Engineer: The target is a DUF306 domain-containing protein from Alphaproteobacteria, possibly just one domain of it.

Target sequence: MKRFYILLIYILFIKNNPANAIDPLTWESKGNIIREEVIDFPSGKKFISLKHEGGFETSMARYGSYFCSGNIFYNQKGNLEKMIYACEFIDQKGDKFFAIGSRNKGSDTDRSIGRMTIIEGQKFWKNYEGKICIYGLEYVNKTVFIKAKCN

The starting design is a 69-residue minibinder: MKKIKEIIEKYRKGEIDDFELVVEALQEVNDQDKNFSEEIFDEILDEFDYYYEQGDIQKFIDYLEENFL

Predicted complex (target, then binder):
């Protein structure tokens, strides 16, 4: 008599890998320019150093304060030739995320539109590292309003 | 990209302005295209700038419909 042993492999089913199921991030911010330094070149070129800060709210039931610092270079025709900035966001739980954005061309018309990447996130925000955010911003006097969506 | 058509309809109804049109279009392209790049971002903005400065936003809308619908 040959007995066939059926080896029962007890597989622990790890249900679903949720690491890729991240909810879309949107945010809105309202802030103020707190520092502006300008260098005007004789040719008509301009360099601007800008800092602004304020409050932000997100689609993740997270909100808090933000701070941005950046530099903008305009050529003699008034077109954006280079822009780089970084932002720090601190939510109500003390968790932070950081974004960097840049532009290597633009016009006076489109300078309020941008693209930034979340490069570092703490705790909850770690899941959003590498997300690309498209934003529009508007100034009313020295108050800045930003709306963004990240994917 | 189904939502490009919806964004254009919002603009035609006056629910969003010229700048909101281009921001929402960029956001939709970023959502739908895994290969969204700074080059694509700049291309869309160059088209917007050109037609906006000409006073002819309908031609920017035509560009969106031809390339991202």
């Amino acid at each position: 008599m040959k007995r066939f042993y059926i080896l029962l492999i007890y597989i622990l089913f790890i249900k679903n890998n949720p690491a890729n199921a991240i909810d879309p991030l949107t945010w809105e911010s309202k802030g103020n320019i707190i520092r502006e330094e300008v260098i005007d070149f004789p040719s008509g070129k301009k360099f601007i150093s800008l800092k602004h800060e304020g409050g932000f709210e997100t689609s993740m039931a997270r909100y808090g304060s933000y701070f941005c610092s950046g530099n903008i270079f305009y050529n003699q025709k008034g077109n954006l030739e280079k822009m780089i900035y970084a932002c720090e966001f601190i939510d109500q739980k003390g968790d932070k995320f950081f974004a960097i954005g840049s532009r290597n061309k633009g016009s006076d018309t489109d300078r309020s539109i941008g693209r930034m990447t979340i490069i570092e996130g703490q705790k909850f925000w770690k899941n959003y590292e590498g997300k690309i955010c498209i934003y529009g911003l508007e100034y009313v006097n020295k108050t800045v309003f930003i709306k963004a969506k990240c994917n | 990209m189904k939502k490009i058509k919806e964004i254009i309809e919002k603009y035609r109804k006056g629910e969003i302005d010229d700048f909101e049109l281009v921001v929402e279009a960029l956001q939709e392209v970023n959502d739908q295209d895994k290969n969204f790049s700074e080059e694509i971002f700049d291309e869309i903005l160059d088209e917007f700038d050109y037609y906006y400065e000409q006073g002819d936003i309908q031609k920017f809308i035509d560009y969106l419909e031809e390339n991202f619908l």

Where does it sit?

Analyst: Its second and third helices lie across target strands bearing Ile113 and Ile134, beside a polar loop from Asn104 to Asp110. Residues numbered above 100 are the target's, and the rest are the binder's. All structures and binding outcomes here are computed, not measured.

Engineer: Is Asn30Thr predicted to improve binding?

Analyst: No, predicted binding is worse, so the starting design remains the current lead. Asn30, in helix 2, hydrogen-bonds to the Ile132 backbone and, through its own backbone, to Asn151. Threonine keeps only the packing against Ile134, and the pose shifts. Its shorter side chain may not reach Ile132.

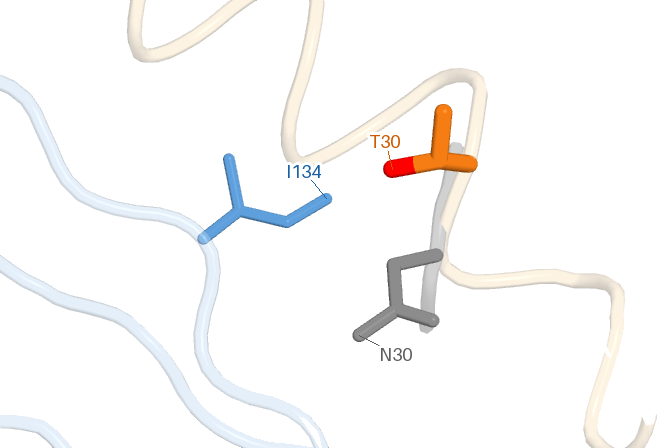
Asn30Thr near Ile134, with the old side chain gray and overlaid on the new pose, the new one orange and the target blue. Each close-up shows one of several predicted models, with close polar atoms joined by dashes; the text follows the consensus of the predictions, so the two can differ.

Engineer: Does Glu20Leu enhance modelled binding?

Analyst: Yes, it enhances modelled binding and becomes the current lead. Glu20, in helix 2, has no stable partner, and leucine only grazes Lys147. The benefit may come from a shifted pose, in which Asp17 forms a salt bridge with Arg111 and Phe19 moves from Thr109 onto Arg111 and Ser112.

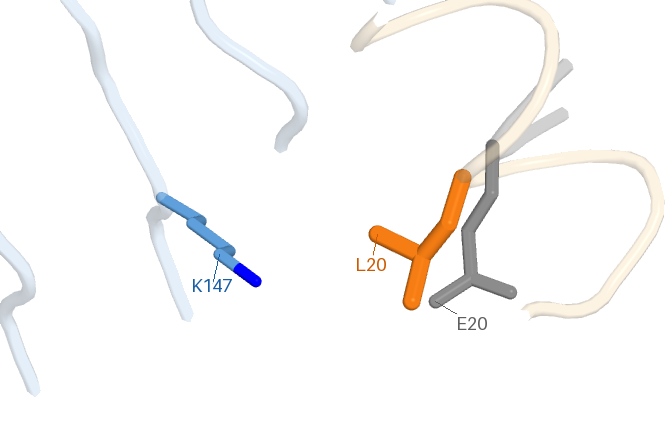
Glu20Leu beside Lys147.

Engineer: Should Glu38Gln/Asp49Ser bind less or more avidly than the current lead?

Analyst: Much less avidly, by prediction. In helix 3, position 38 trades a hydrogen bond to Ser102 for packing against Arg115, while position 49 makes only glancing contacts before and after. The pose shifts and the new Arg111 contacts disappear, which may explain the drop.

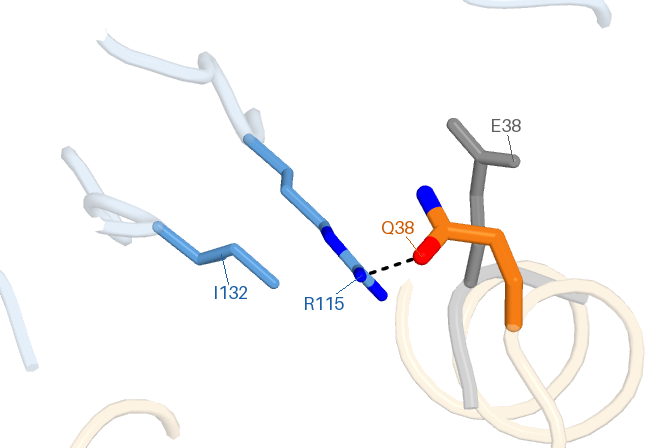
Glu38Gln with Arg115 and Ile132.

Engineer: Does Phe19Trp/Glu38Leu improve predicted binding?

Analyst: No, it makes predicted binding far worse. The binder docks differently: Trp19 leaves the Arg111 patch for Ile132, Ile134 and Lys149, and Leu38, unable to hydrogen-bond through its side chain, moves from Ser102 to Gly136 and Glu138. Either swap could be responsible.

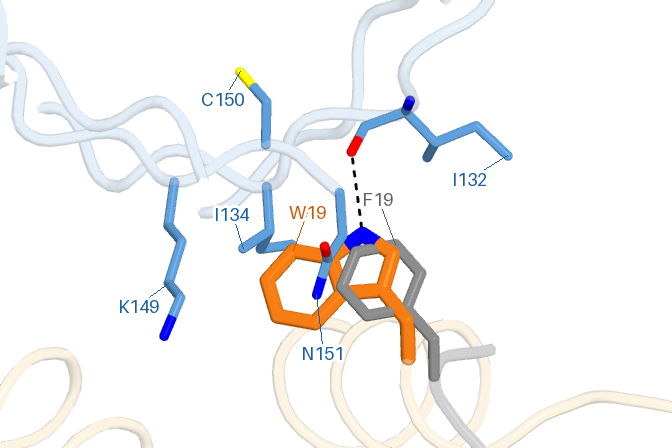
Phe19Trp with Ile132, Ile134, Lys149, Cys150 and Asn151.

Engineer: Is Gln27Trp/Glu53Lys expected to enhance binding?

Analyst: Yes, binding is expected to strengthen, and this mutant becomes the current lead. In helix 2, Trp27 retains glutamine's hydrogen bond to the Ile134 backbone, and its broad ring extends the packing to Lys147 and Ala148. In helix 3, Lys53 replaces a by now unpartnered glutamate, bonding to Ser107 and resting against Thr109. Both plausibly help.

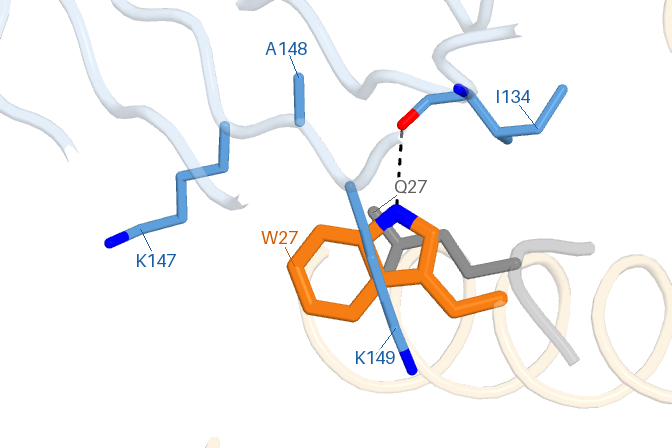
Gln27Trp with Ile134, Lys147, Ala148 and Lys149.

Engineer: Is Leu26Tyr/Glu38Arg a weaker or stronger binder in the predictions?

Analyst: It is predicted to be much weaker. Tyr26, in helix 2, touches the same two isoleucines as leucine, and Arg38 bonds to Ser102 through that residue's backbone. However, Phe36 loses its backbone bond to Arg115, and Asp42 lets go of Asn104. Extra bulk or a positive charge near Arg115 might be the cause.

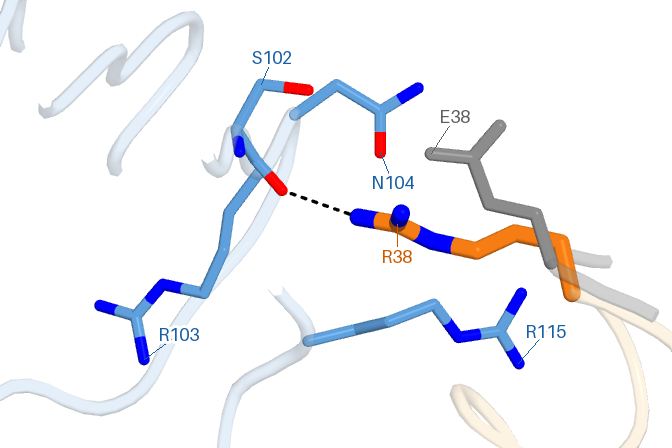
Glu38Arg with Ser102, Arg103, Asn104 and Arg115.

Engineer: Does Asp17Leu/Phe19Trp improve modelled binding?

Analyst: No, modelled binding falls steeply. Leucine at loop position 17 cannot form the Arg111 salt bridge, and neighboring Asp18 loses its bridge too. Trp19 keeps only Gly136 from phenylalanine's broad footprint, suggesting the larger ring fits poorly.

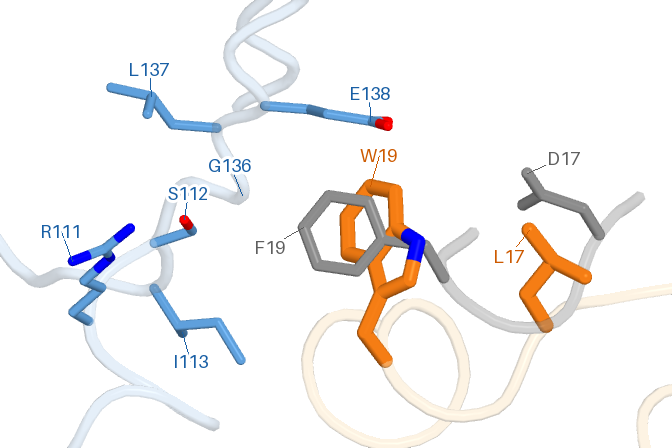
Asp17Leu/Phe19Trp with Arg111, Ser112, Gly136 and Glu138.

Engineer: Does Asp49Gln enhance predicted binding?

Analyst: No, it greatly reduces predicted binding. Asp49 rests on Gly106 and hydrogen-bonds to Ser107, whereas glutamine merely touches Ser107. Bonds from Phe36 and Glu38 also vanish. Since this is a lone swap, the target's loop seems to prefer a short, charged acceptor here.

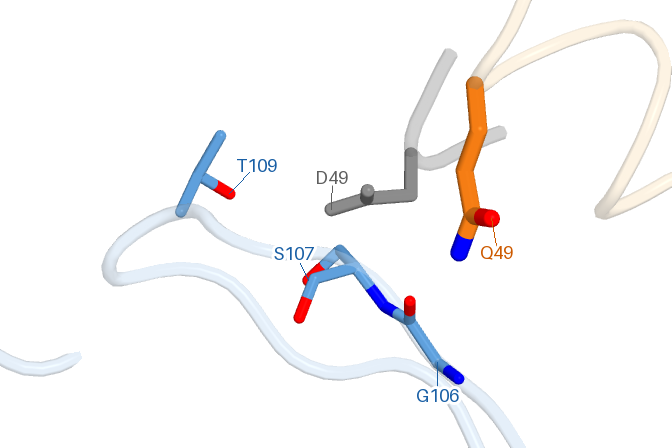
Asp49Gln with Gly106, Ser107 and Thr109.

Engineer: Would Val22Phe/Asp31Asn bind less or more avidly?

Analyst: Far less avidly, the models suggest. In helix 2, Phe22 makes fuller contact with Ile113 than valine does, but neutral Asn31 gives up the Lys149 salt bridge and the Asn151 hydrogen bond. Asp17's bridge goes too. The added packing apparently cannot compensate.

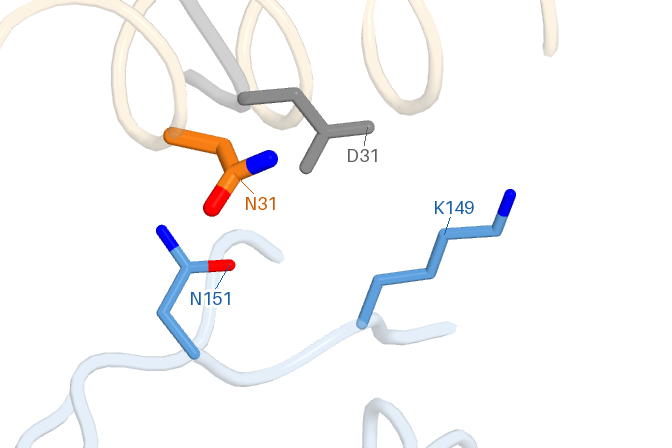
Asp31Asn with Lys149 and Asn151.

Engineer: Is Phe36Ile/Leu45Gln predicted to improve binding?

Analyst: Yes, predicted binding improves, making this the current lead. Ile36, in a loop, keeps the backbone bond to Arg115 but loses contact with Ile134. Gln45, in helix 3, sits against Arg103 and Ile113 just as leucine does. The gain may be indirect: Asn35 now meets Ile132, and Asp49 forms a salt bridge with Arg103, perhaps helped by a more polar neighbor.

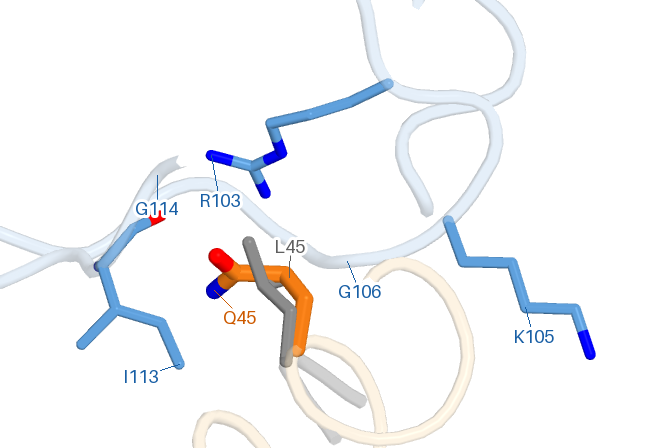
Leu45Gln with Arg103, Lys105 and Ile113.

Engineer: Does Gln45Asn/Phe48Glu enhance modelled binding?

Analyst: No, modelled binding is far poorer, with no reliable pose from which to read new contacts. Both original helix 3 residues cover Ile113, so shortening one and charging the other may spoil a hydrophobic patch.

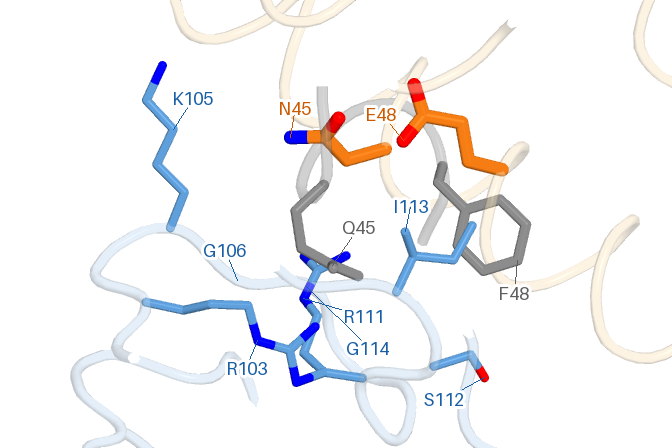
Gln45Asn/Phe48Glu with Arg103, Arg111 and Ile113.

Engineer: How does Phe19Met/Phe41Tyr compare in predicted affinity?

Analyst: Its predicted affinity is much lower. Met19 loses Arg111 and Ser112. In helix 3, Tyr41 gains a hydrogen bond to the Gly114 backbone but leaves both Ile113 and Ile134 as the pose shifts. That bond seems a poor trade for the lost packing.

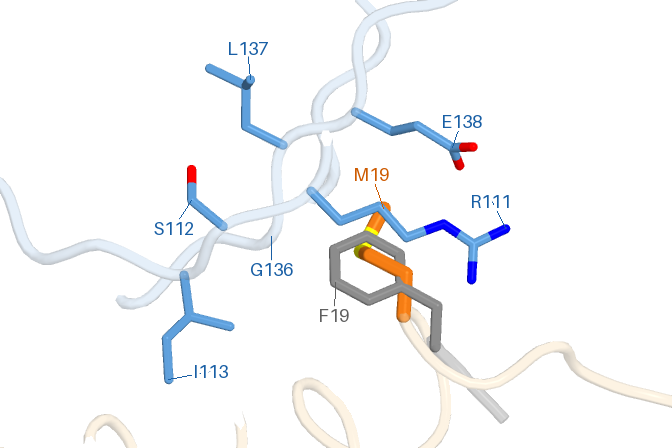
Phe19Met with Arg111, Ser112, Gly136 and Leu137.

Engineer: Is Gln45Lys/Phe48Gln expected to improve binding?

Analyst: No, binding is expected to be far worse. The binder adopts another pose, with Lys45 leaving Arg103 and Ile113 to pair with Asp110, close to the like-charged Arg111. Gln48 still touches Ile113 but probably covers it less well than a ring.

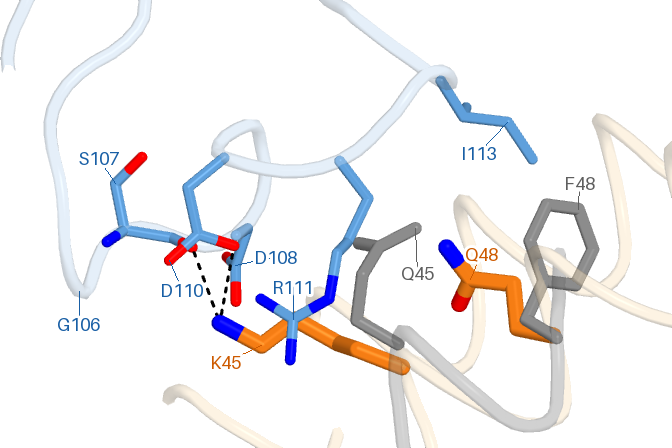
Gln45Lys/Phe48Gln with Ser107, Asp110, Arg111 and Ile113.

Engineer: Does Asn30Gln/Phe48Val enhance predicted binding?

Analyst: No, it sharply reduces predicted binding. Gln30 keeps Ile134 and adds Asn151, and Val48 still meets Ile113, so the local contacts explain little. Farther away, Asp17 and Phe19 both lose Arg111.

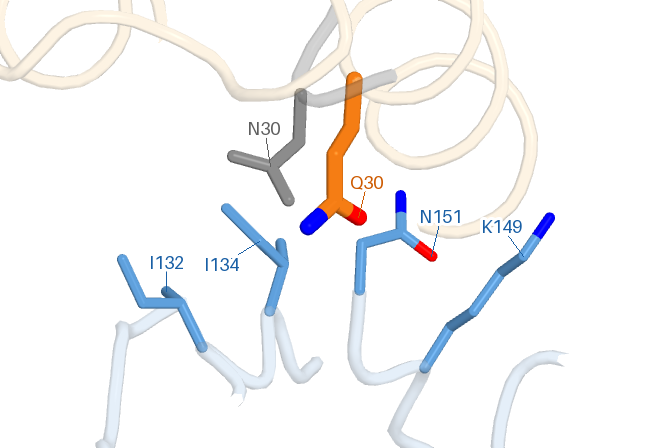
Asn30Gln with Ile132, Ile134, Lys149 and Asn151.

Engineer: Should Phe19Leu/Val23Ala bind less or more avidly?

Analyst: Much less avidly, by prediction. Ala23, in helix 2, skims Gly136 and Lys147 as valine does. Leu19 holds Gly136 and Leu137 but loses Arg111 and Ser112. Asp17 exchanges its salt bridge for a probably repulsive position near Glu138.

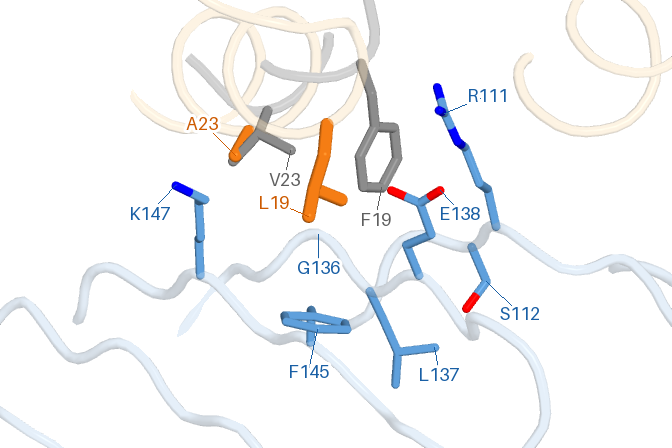
Phe19Leu/Val23Ala with Arg111, Gly136, Glu138 and Lys147.

Engineer: Does Phe19Thr/Phe48Leu improve modelled binding?

Analyst: No, modelled binding is far weaker. Leu48 stays on Ile113, but Thr19 only brushes Arg111 and Glu138, and Asp17's bridge breaks. Threonine is probably too small to span the strands as phenylalanine does.

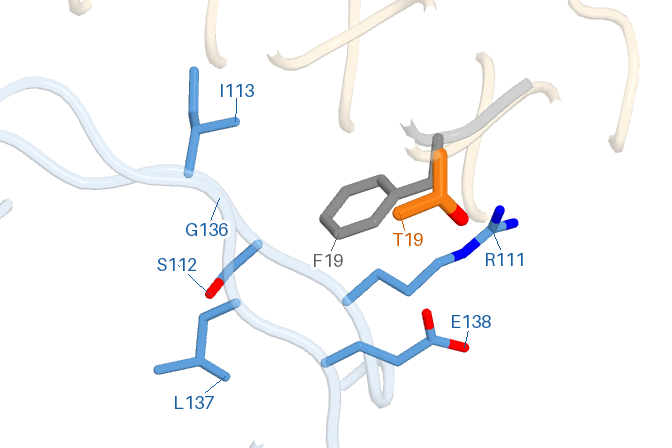
Phe19Thr with Arg111, Ser112, Gly136 and Glu138.

Engineer: Which design is best overall?

Analyst: The one carrying Glu20Leu/Gln27Trp/Phe36Ile/Leu45Gln/Glu53Lys. It has a confidently modelled interface and is predicted to bind far better than the start.

Its sequence: MKKIKEIIEKYRKGEIDDFLLVVEALWEVNDQDKNISEEIFDEIQDEFDYYYKQGDIQKFIDYLEENFL

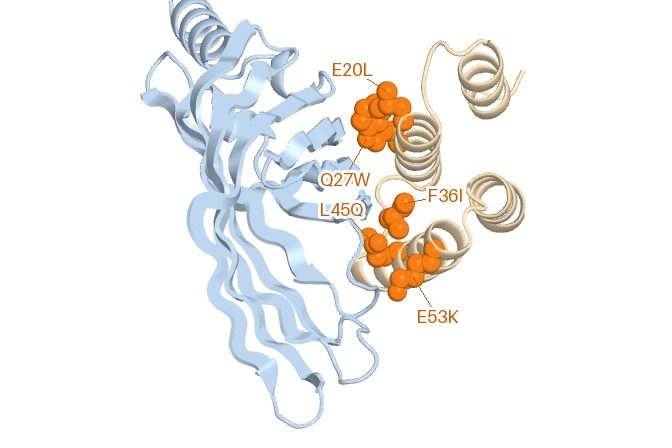
The final complex, with the target pale blue, the binder pale orange and the changed side chains as orange spheres.

Engineer: So what does this target want from a binder?

Analyst: The predictions favor hydrophobic and aromatic side chains over the strands: Phe19 from Arg111 to Leu137, Leu20 by Lys147, Trp27 across Ile134 and Lys149, and Phe41 and Phe48 on Ile113. Around these they favor acids facing the target's basic residues, with Asp17 and Asp18 at Arg111, Asp31 at Lys149 and Asp49 at Arg103. Glu38, Asp42 and Lys53 supply hydrogen bonds along Ser102 to Ser107, while neutral Gln45 lies between Arg103 and Ile113.

They disfavor threonine at 30 and glutamine at 49, each tested alone. They also argue against replacing Phe19, Glu38 or Phe48, neutralizing Asp17 or Asp31, or putting lysine at 45, though those swaps all come in pairs, so their individual costs remain uncertain.